Target, a translation initiation inhibitor from Rhizobiaceae: MIKHLNPASMPTPVAPVYAQISIAPAGAFAFIAGQVAIDADGWLLGKDDHRLQAEQCFRNLKDALDALGVGTKHIVRMGLHVVRHRDELVATIFEAGHAVFGQSWPVCASIFLGVERLGHADWLVEIDAIVSLPTDFDAPRISG

Starting design, a 67-residue minibinder: DYYDKFKEYLERGNNSPLALFLFAILHVLNGETVDEALEFVDEAVEHGASESDAEAFREILESYRDR

Here is the predicted structure of the unmutated complex.
Amino acid sequence: MIKHLNPASMPTPVAPVYAQISIAPAGAFAFIAGQVAIDADGWLLGKDDHRLQAEQCFRNLKDALDALGVGTKHIVRMGLHVVRHRDELVATIFEAGHAVFGQSWPVCASIFLGVERLGHADWLVEIDAIVSLPTDFDAPRISG
Amino acid sequence: DYYDKFKEYLERGNNSPLALFLFAILHVLNGETVDEALEFVDEAVEHGASESDAEAFREILESYRDR
Repeated sequence: MIKHLNPASMPTPVAPVYAQISIAPAGAFAFIAGQVAIDADGWLLGKDDHRLQAEQCFRNLKDALDALGVGTKHIVRMGLHVVRHRDELVATIFEAGHAVFGQSWPVCASIFLGVERLGHADWLVEIDAIVSLPTDFDAPRISG
Repeated sequence: DYYDKFKEYLERGNNSPLALFLFAILHVLNGETVDEALEFVDEAVEHGASESDAEAFREILESYRDR
């Protein structure tokens, strides 16, 4: 079981949307590649629009979790990377994530960075994640 | 629930401008009124947020008024 901690010896999180420490048990991990605002057909959604791009990044992250058969409670770390970052974009990205995940927003160890550029000039948001897999993830295939 | 835990966080005096802006967003996503959410943005300004940041959040919140 993943545990999220805010030890009294550390600063209180600026807002309760992340945790100071996330602890995963020993086991298998999935490393989800950075998601950009490319839809299933390969088209960029939300050109010049941080909010629409963030929403698509979170939808792609959700699709990856669904493919693994897990939910956001299995996320131990999330990285958010934003081109031309401004202070108001923190709430914009949060709102986009909440529109996708609702009450399941991953309150985990995370990083939020302004970056000079992503892998393509039109990409404004890239989100990656590390997932702790359930102990029985491939158990039937291993025992055979 | 996540909304209630965030609300309790603020009530304990943890009301930085960032926390207030994020709660304003969560407030309307939780089905509460835009007018109430705008009060949290005003409070963020009282706690030191810039007017340009506040205006950006008001625009987001106003978009929820016209469901």

The target site includes a loop from Thr12 to Val17 and a helical stretch where nonpolar Val90, Ala91 and Phe94 lie among Asp87, Glu88, Thr92, Glu95 and His98. Loop residues Gln103, Trp105 and Val107 complete it. The binder faces this surface mainly with helices 1, 2 and 4.

All structures and binding effects here are predicted, not measured. Each mutant is compared with the baseline, the best design so far.

## Mutant 1: F57Y

F57Y leaves predicted affinity essentially unchanged. Either ring on helix 4 rests against target Ala91, and the added hydroxyl finds no partner. The starting design remains the baseline.

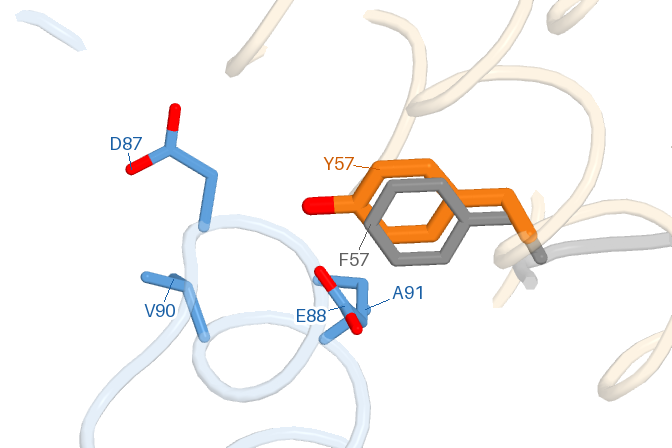
F57Y near target Glu88 and Ala91, with the old side chain gray, the new one orange and target residues blue. Each close-up shows one of several predicted models, with close polar atoms joined by dashes; the text follows the consensus of the predictions, so the two can differ.

## Mutant 2: Y9K+I25K

Y9K+I25K is predicted to bind far more weakly and is dropped. In the baseline, binder Tyr9 covers target Thr12, Ala15 and Pro16 and hydrogen-bonds to the backbone of Pro13 and Val14, while binder Ile25 meets target Phe94 and Glu95. The mutant cannot be placed reliably. Flexible, charged lysines probably replace this packing poorly, though their effects cannot be separated.

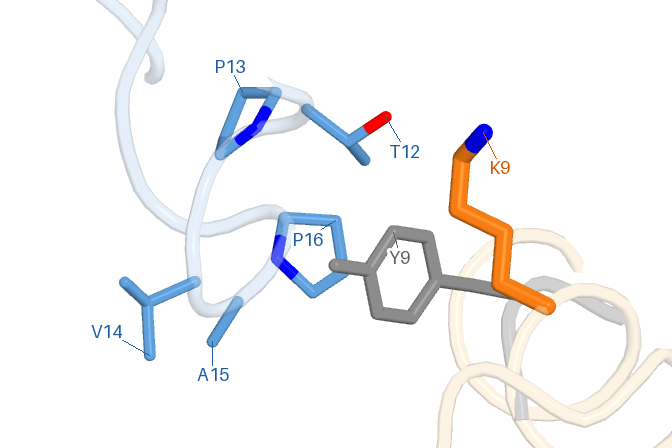
Y9K, overlaid on the earlier design's pose, beside target Thr12 to Pro16.

## Mutant 3: A19R+L29W+Y64F

Predicted affinity falls sharply with A19R+L29W+Y64F, so the baseline stands. Binder Ala19 and Leu29 originally touch target Ala15 and His98, respectively, and binder Tyr64 hydrogen-bonds to target Glu95. Phenylalanine cannot make that bond, and the two larger residues may crowd helix 2, but the mutant's position is uncertain.

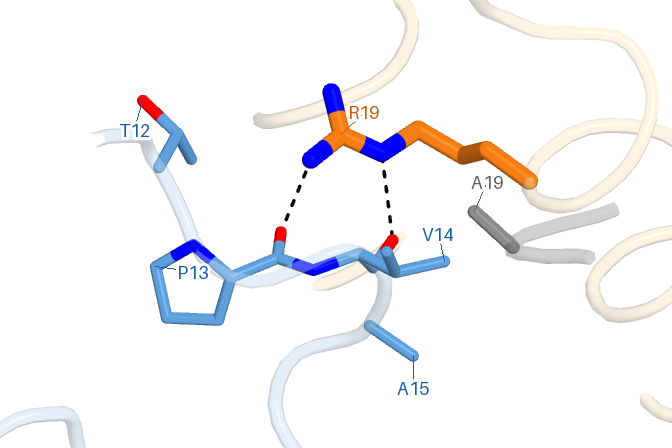
A19R beside target Thr12 to Ala15.

## Mutant 4: F6H+L22F+Y64R

F6H+L22F+Y64R underperforms badly in silico and is discarded. Binder Phe6 normally lies against target Pro16, and binder Leu22 fits among target Val17, Ala91 and Phe94. Both nonpolar contacts are altered, along with the tyrosine that bonds to target Glu95. With no dependable model of the complex, no single change can be blamed.

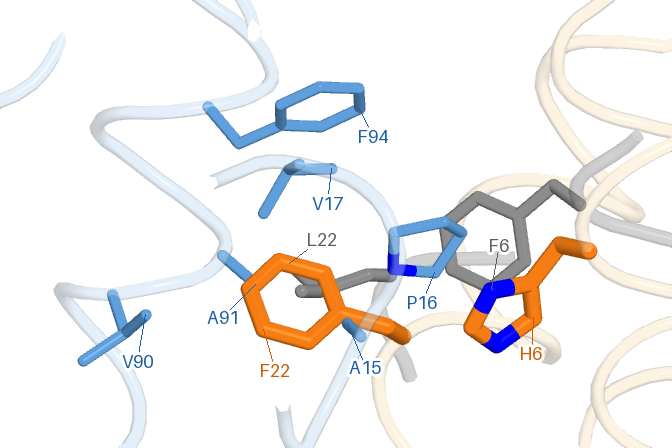
L22F and F6H near target Pro16, Val17, Ala91 and Phe94.

## Mutant 5: F6T+L29S

F6T+L29S is expected to reduce affinity and is not kept. Small polar side chains replace those covering target Pro16 and His98. Lost nonpolar contact is a plausible cause, although the new arrangement is unresolved.

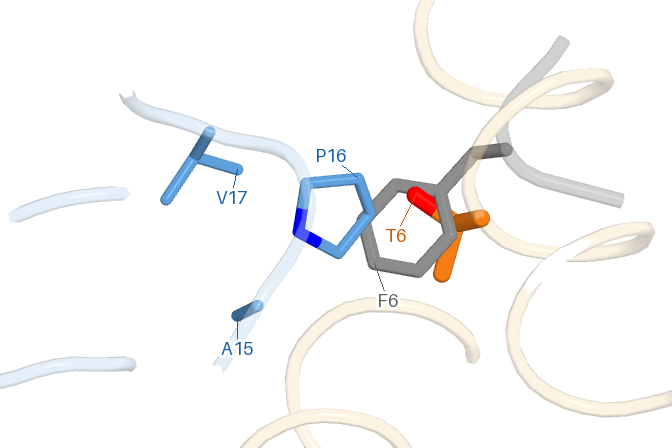
F6T beside target Ala15, Pro16 and Val17.

## Mutant 6: I25L+D53W+Y64L

With I25L+D53W+Y64L, predicted binding is about the same, and the baseline stays. Binder Leu25 keeps isoleucine's contacts. Trp53 leans on target Asp87 and removes a negative charge near Asp87 and Glu88, while binder Asn14 gains contact with target Thr12. Leu64, however, loses the hold on target Glu95. Gains and losses may cancel.

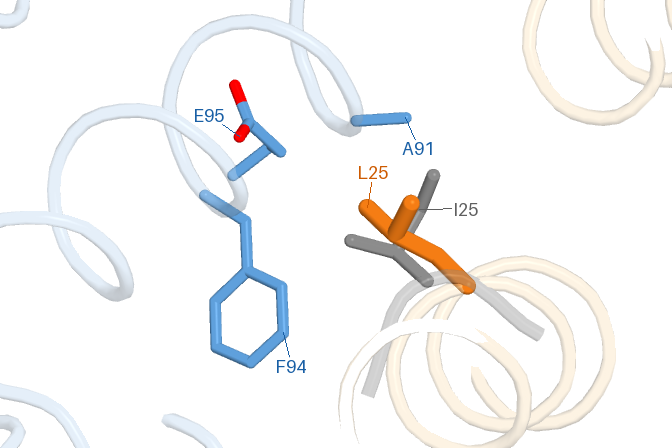
I25L near target Ala91, Phe94 and Glu95.

## Mutant 7: Y9W+I60K

Y9W+I60K is predicted to bind more tightly and becomes the baseline. Binder Trp9 gives up tyrosine's backbone hydrogen bonds but spreads over target Pro13 as well as Thr12, Ala15 and Pro16. That suggests aromatic coverage of this loop matters more than those bonds.

On helix 4, Ile60 only grazes target Thr92, whereas Lys60 forms a salt bridge with target Glu95. Elsewhere, binder Tyr2 gains a hydrogen bond to the backbone of target Pro16, and binder Leu22 reaches target Val90. This pair alone does not reveal each change's share.

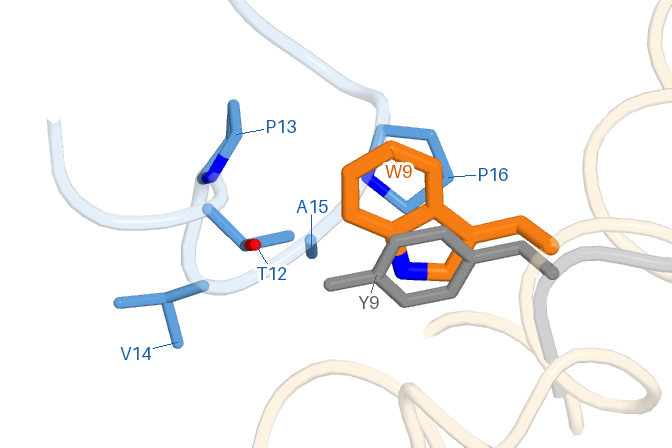
Y9W beside target Thr12 to Pro16.

## Mutant 8: F57Y+S63G

Predicted affinity rises with F57Y+S63G, and both changes carry forward. Binder Tyr57 keeps target Ala91 but loses Glu88, and position 63 has no lasting target contact before or after. Binder Lys60 settles against target Glu95, binder Asp53 is no longer near target Glu88, and binder Leu26 loses target His98.

A small shift of helix 4 might ease charge repulsion, but the contacts offer no clear explanation. Recall that F57Y alone is neutral in the starting design.

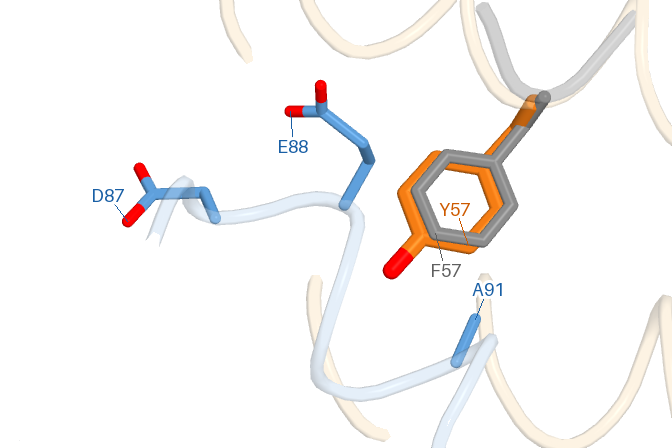
F57Y near target Asp87, Glu88 and Ala91.

## Mutant 9: Y2F

Y2F outperforms the baseline in silico and replaces it. Removing the hydroxyl from this helix 1 residue costs the hydrogen bond to target Pro16. The ring still nestles among target Phe94, Gln103, Trp105 and Val107, and the backbone bond to Gln103 survives. Because the change is isolated, the gain belongs to it: this largely nonpolar pocket may prefer a ring with no polar group to bury.

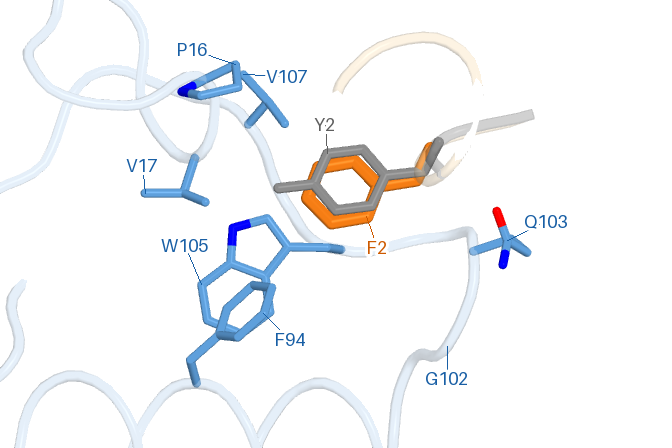
Y2F among target Pro16, Phe94, Gln103, Trp105 and Val107.

## Mutant 10: F21L+D53T+R67Q

Predicted binding is stronger with F21L+D53T+R67Q, and all three changes are kept. Binder Asp53 sits close to the like charge of target Asp87, whereas neutral Thr53 hydrogen-bonds to it. Binder Ile25 and Ala56 also gain contacts with target Ala91 and Glu88, respectively. Trading repulsion for a bond is the likeliest explanation, though positions 21 and 67, which stay off the target, could act indirectly.

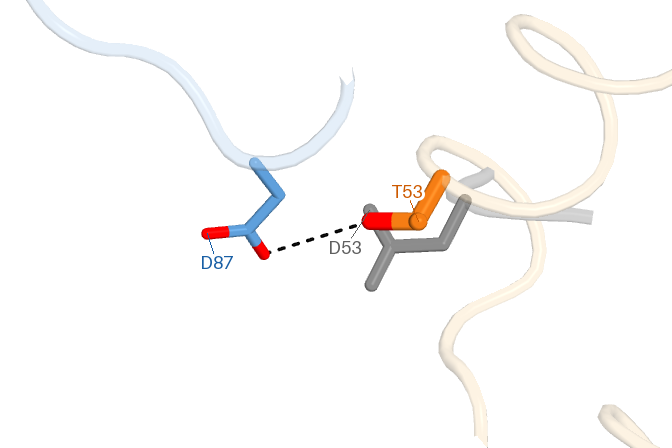
D53T beside target Asp87.

## Mutant 11: Y3P+Y57L

Y3P+Y57L is predicted to bind more weakly and is set aside. Binder Pro3 touches target Gln103, but the backbone hydrogen bonds from positions 2 and 3 to that residue disappear. Proline's lack of an amide hydrogen may contribute. Leu57 retains target Glu88 and Ala91, yet binder Thr53 loses its bond to target Asp87, and new packing elsewhere apparently fails to compensate.

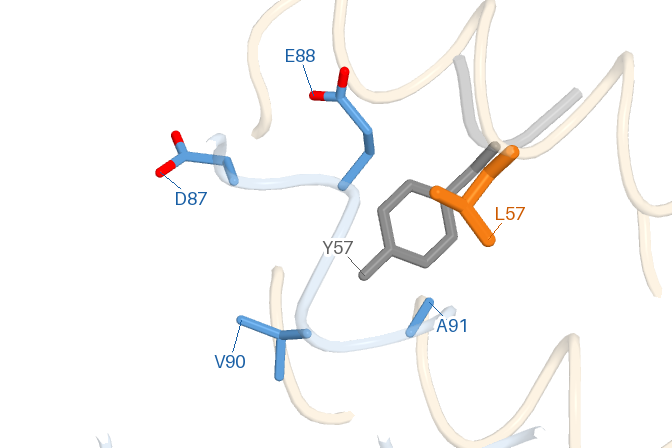
Y57L near target Asp87, Glu88 and Ala91.

## Mutant 12: F6N+A19E+Y57G

F6N+A19E+Y57G is expected to reduce affinity greatly, leaving the baseline in place. It removes the rings that meet target Pro16, Glu88 and Ala91 and puts a charge where alanine meets target Ala15. Glycine may also loosen helix 4. No trustworthy binding geometry emerges to distinguish these causes.

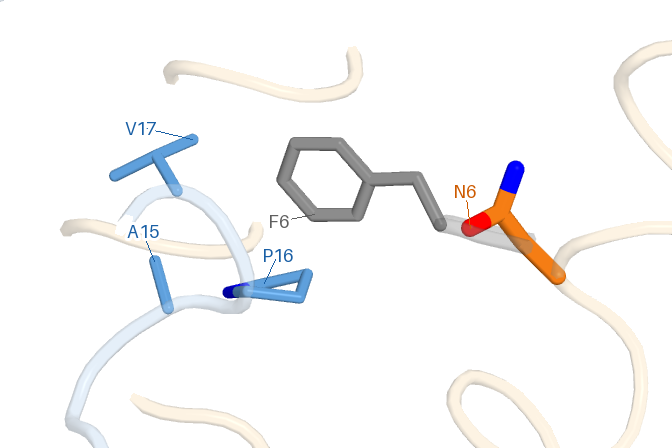
F6N, overlaid on the earlier design's pose, beside target Ala15 to Val17.

## Mutant 13: Y3L+L26V

Predicted affinity falls with Y3L+L26V, and neither change is retained. Binder Leu3 lacks Tyr3's backbone bond to target Gln103, and binder Phe2 loses its packing there. Val26 still touches target Phe94, which gains binder Leu29 but loses Leu22. The changes seem to disturb their neighbours' fit.

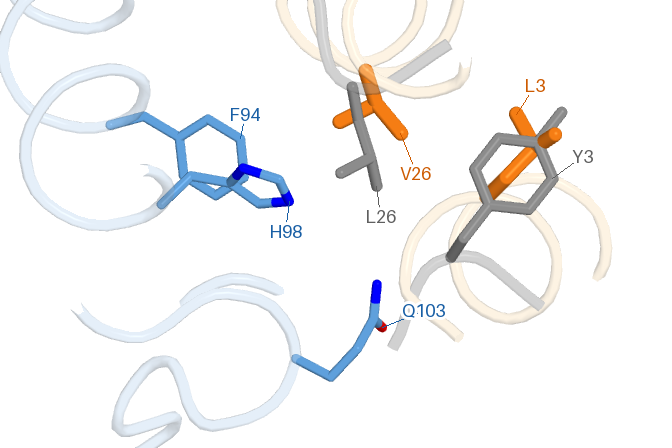
L26V and Y3L near target Phe94, His98 and Gln103.

## Mutant 14: A19R+L29Q

A19R+L29Q underperforms by a wide margin in silico and is rejected. The baseline's contacts with target Ala15 and His98 give way to an ill-defined complex. Every mutant with a long, charged residue at binder position 19 has fared very poorly, suggesting limited room beside the loop, though none tests that change alone.

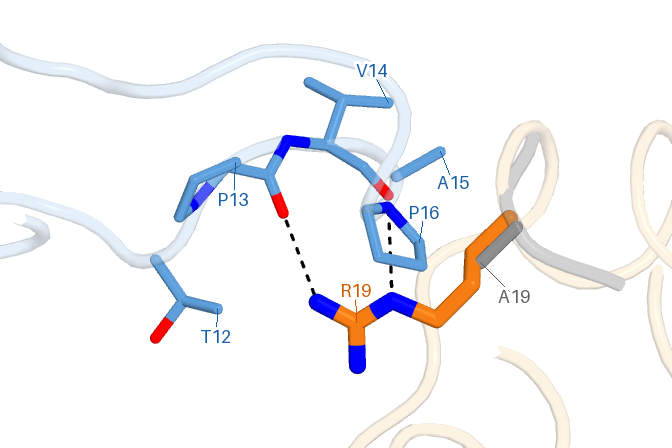
A19R beside target Thr12 to Pro16.

## Mutant 15: F6K+L29F

For F6K+L29F, predicted binding is much weaker, so the baseline holds. Lysine replaces the ring on target Pro16, and a bulkier ring replaces the leucine on target His98. The new contacts cannot be assigned. Aromatic rings often stack well on proline, and losing that pairing could help explain all the Phe6 results.

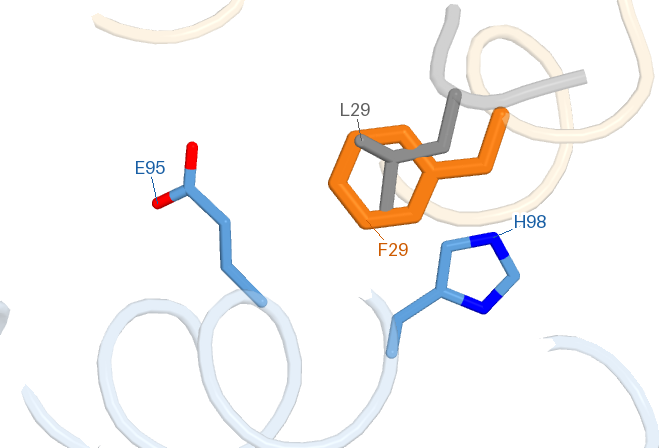
L29F near target Glu95 and His98.

## Mutant 16: K60Q

K60Q is predicted to bind more weakly, and lysine stays. Binder Lys60 lies along target Ala91 and Thr92, hydrogen-bonds to Thr92 and pairs with the charge of Glu95. Gln60 merely brushes this area. This single change shows that lysine contributes in the model, probably through both reach and positive charge.

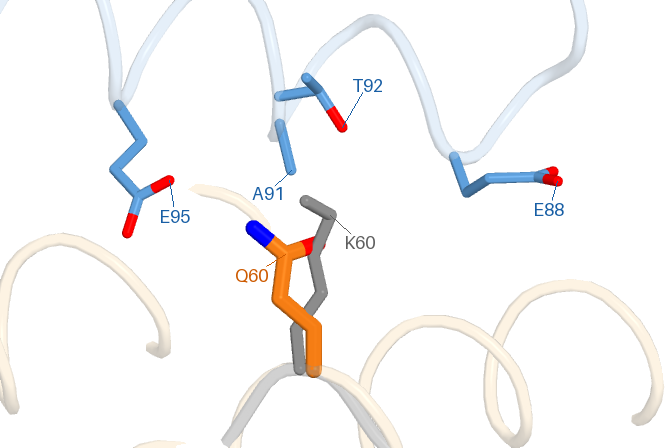
K60Q near target Glu88, Ala91, Thr92 and Glu95.

## What the target wants

The best design is mutant 10, carrying Y2F+Y9W+F21L+D53T+F57Y+I60K+S63G+R67Q. Its interface is modelled with confidence, and its predicted binding is far stronger than the starting design's.

Final sequence: DFYDKFKEWLERGNNSPLALLLFAILHVLNGETVDEALEFVDEAVEHGASESTAEAYREKLEGYRDQ

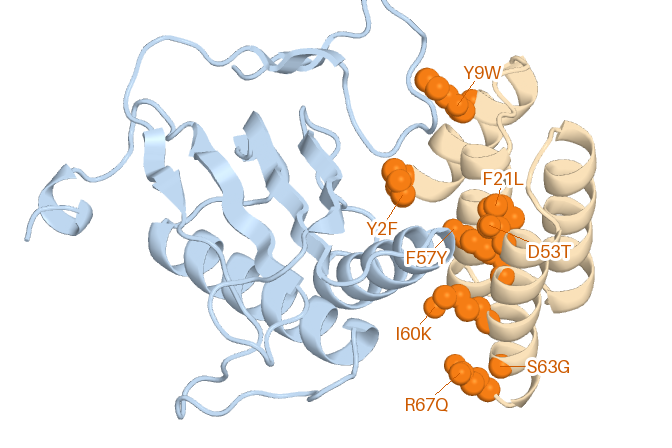
The final complex, with the target pale blue, the binder pale orange and side chains that differ from the start as orange spheres.

On binder helix 1, the predictions favor aromatic residues: Phe2 in the pocket by target Phe94 and Trp105, and Phe6 and Trp9 over the proline-containing loop. They also favor preserving the backbone bonds from positions 2 and 3 to target Gln103. On helix 2, the favored design keeps a small Ala19 and aliphatic side chains at 22, 25, 26 and 29.

Helix 4 faces acidic residues, and there the predictions favor a neutral hydrogen-bond donor at 53 for target Asp87 and a lysine at 60 for target Glu95. Tyr57 covers target Ala91, while Tyr64's hydrogen bond appears dispensable in at least one combination.

The changes to avoid are polar or charged replacements at binder positions 6 and 9, long charged residues at 19, proline at 3, and glutamine in place of Lys60. Only the last is tested alone; the others are inferred from combined changes.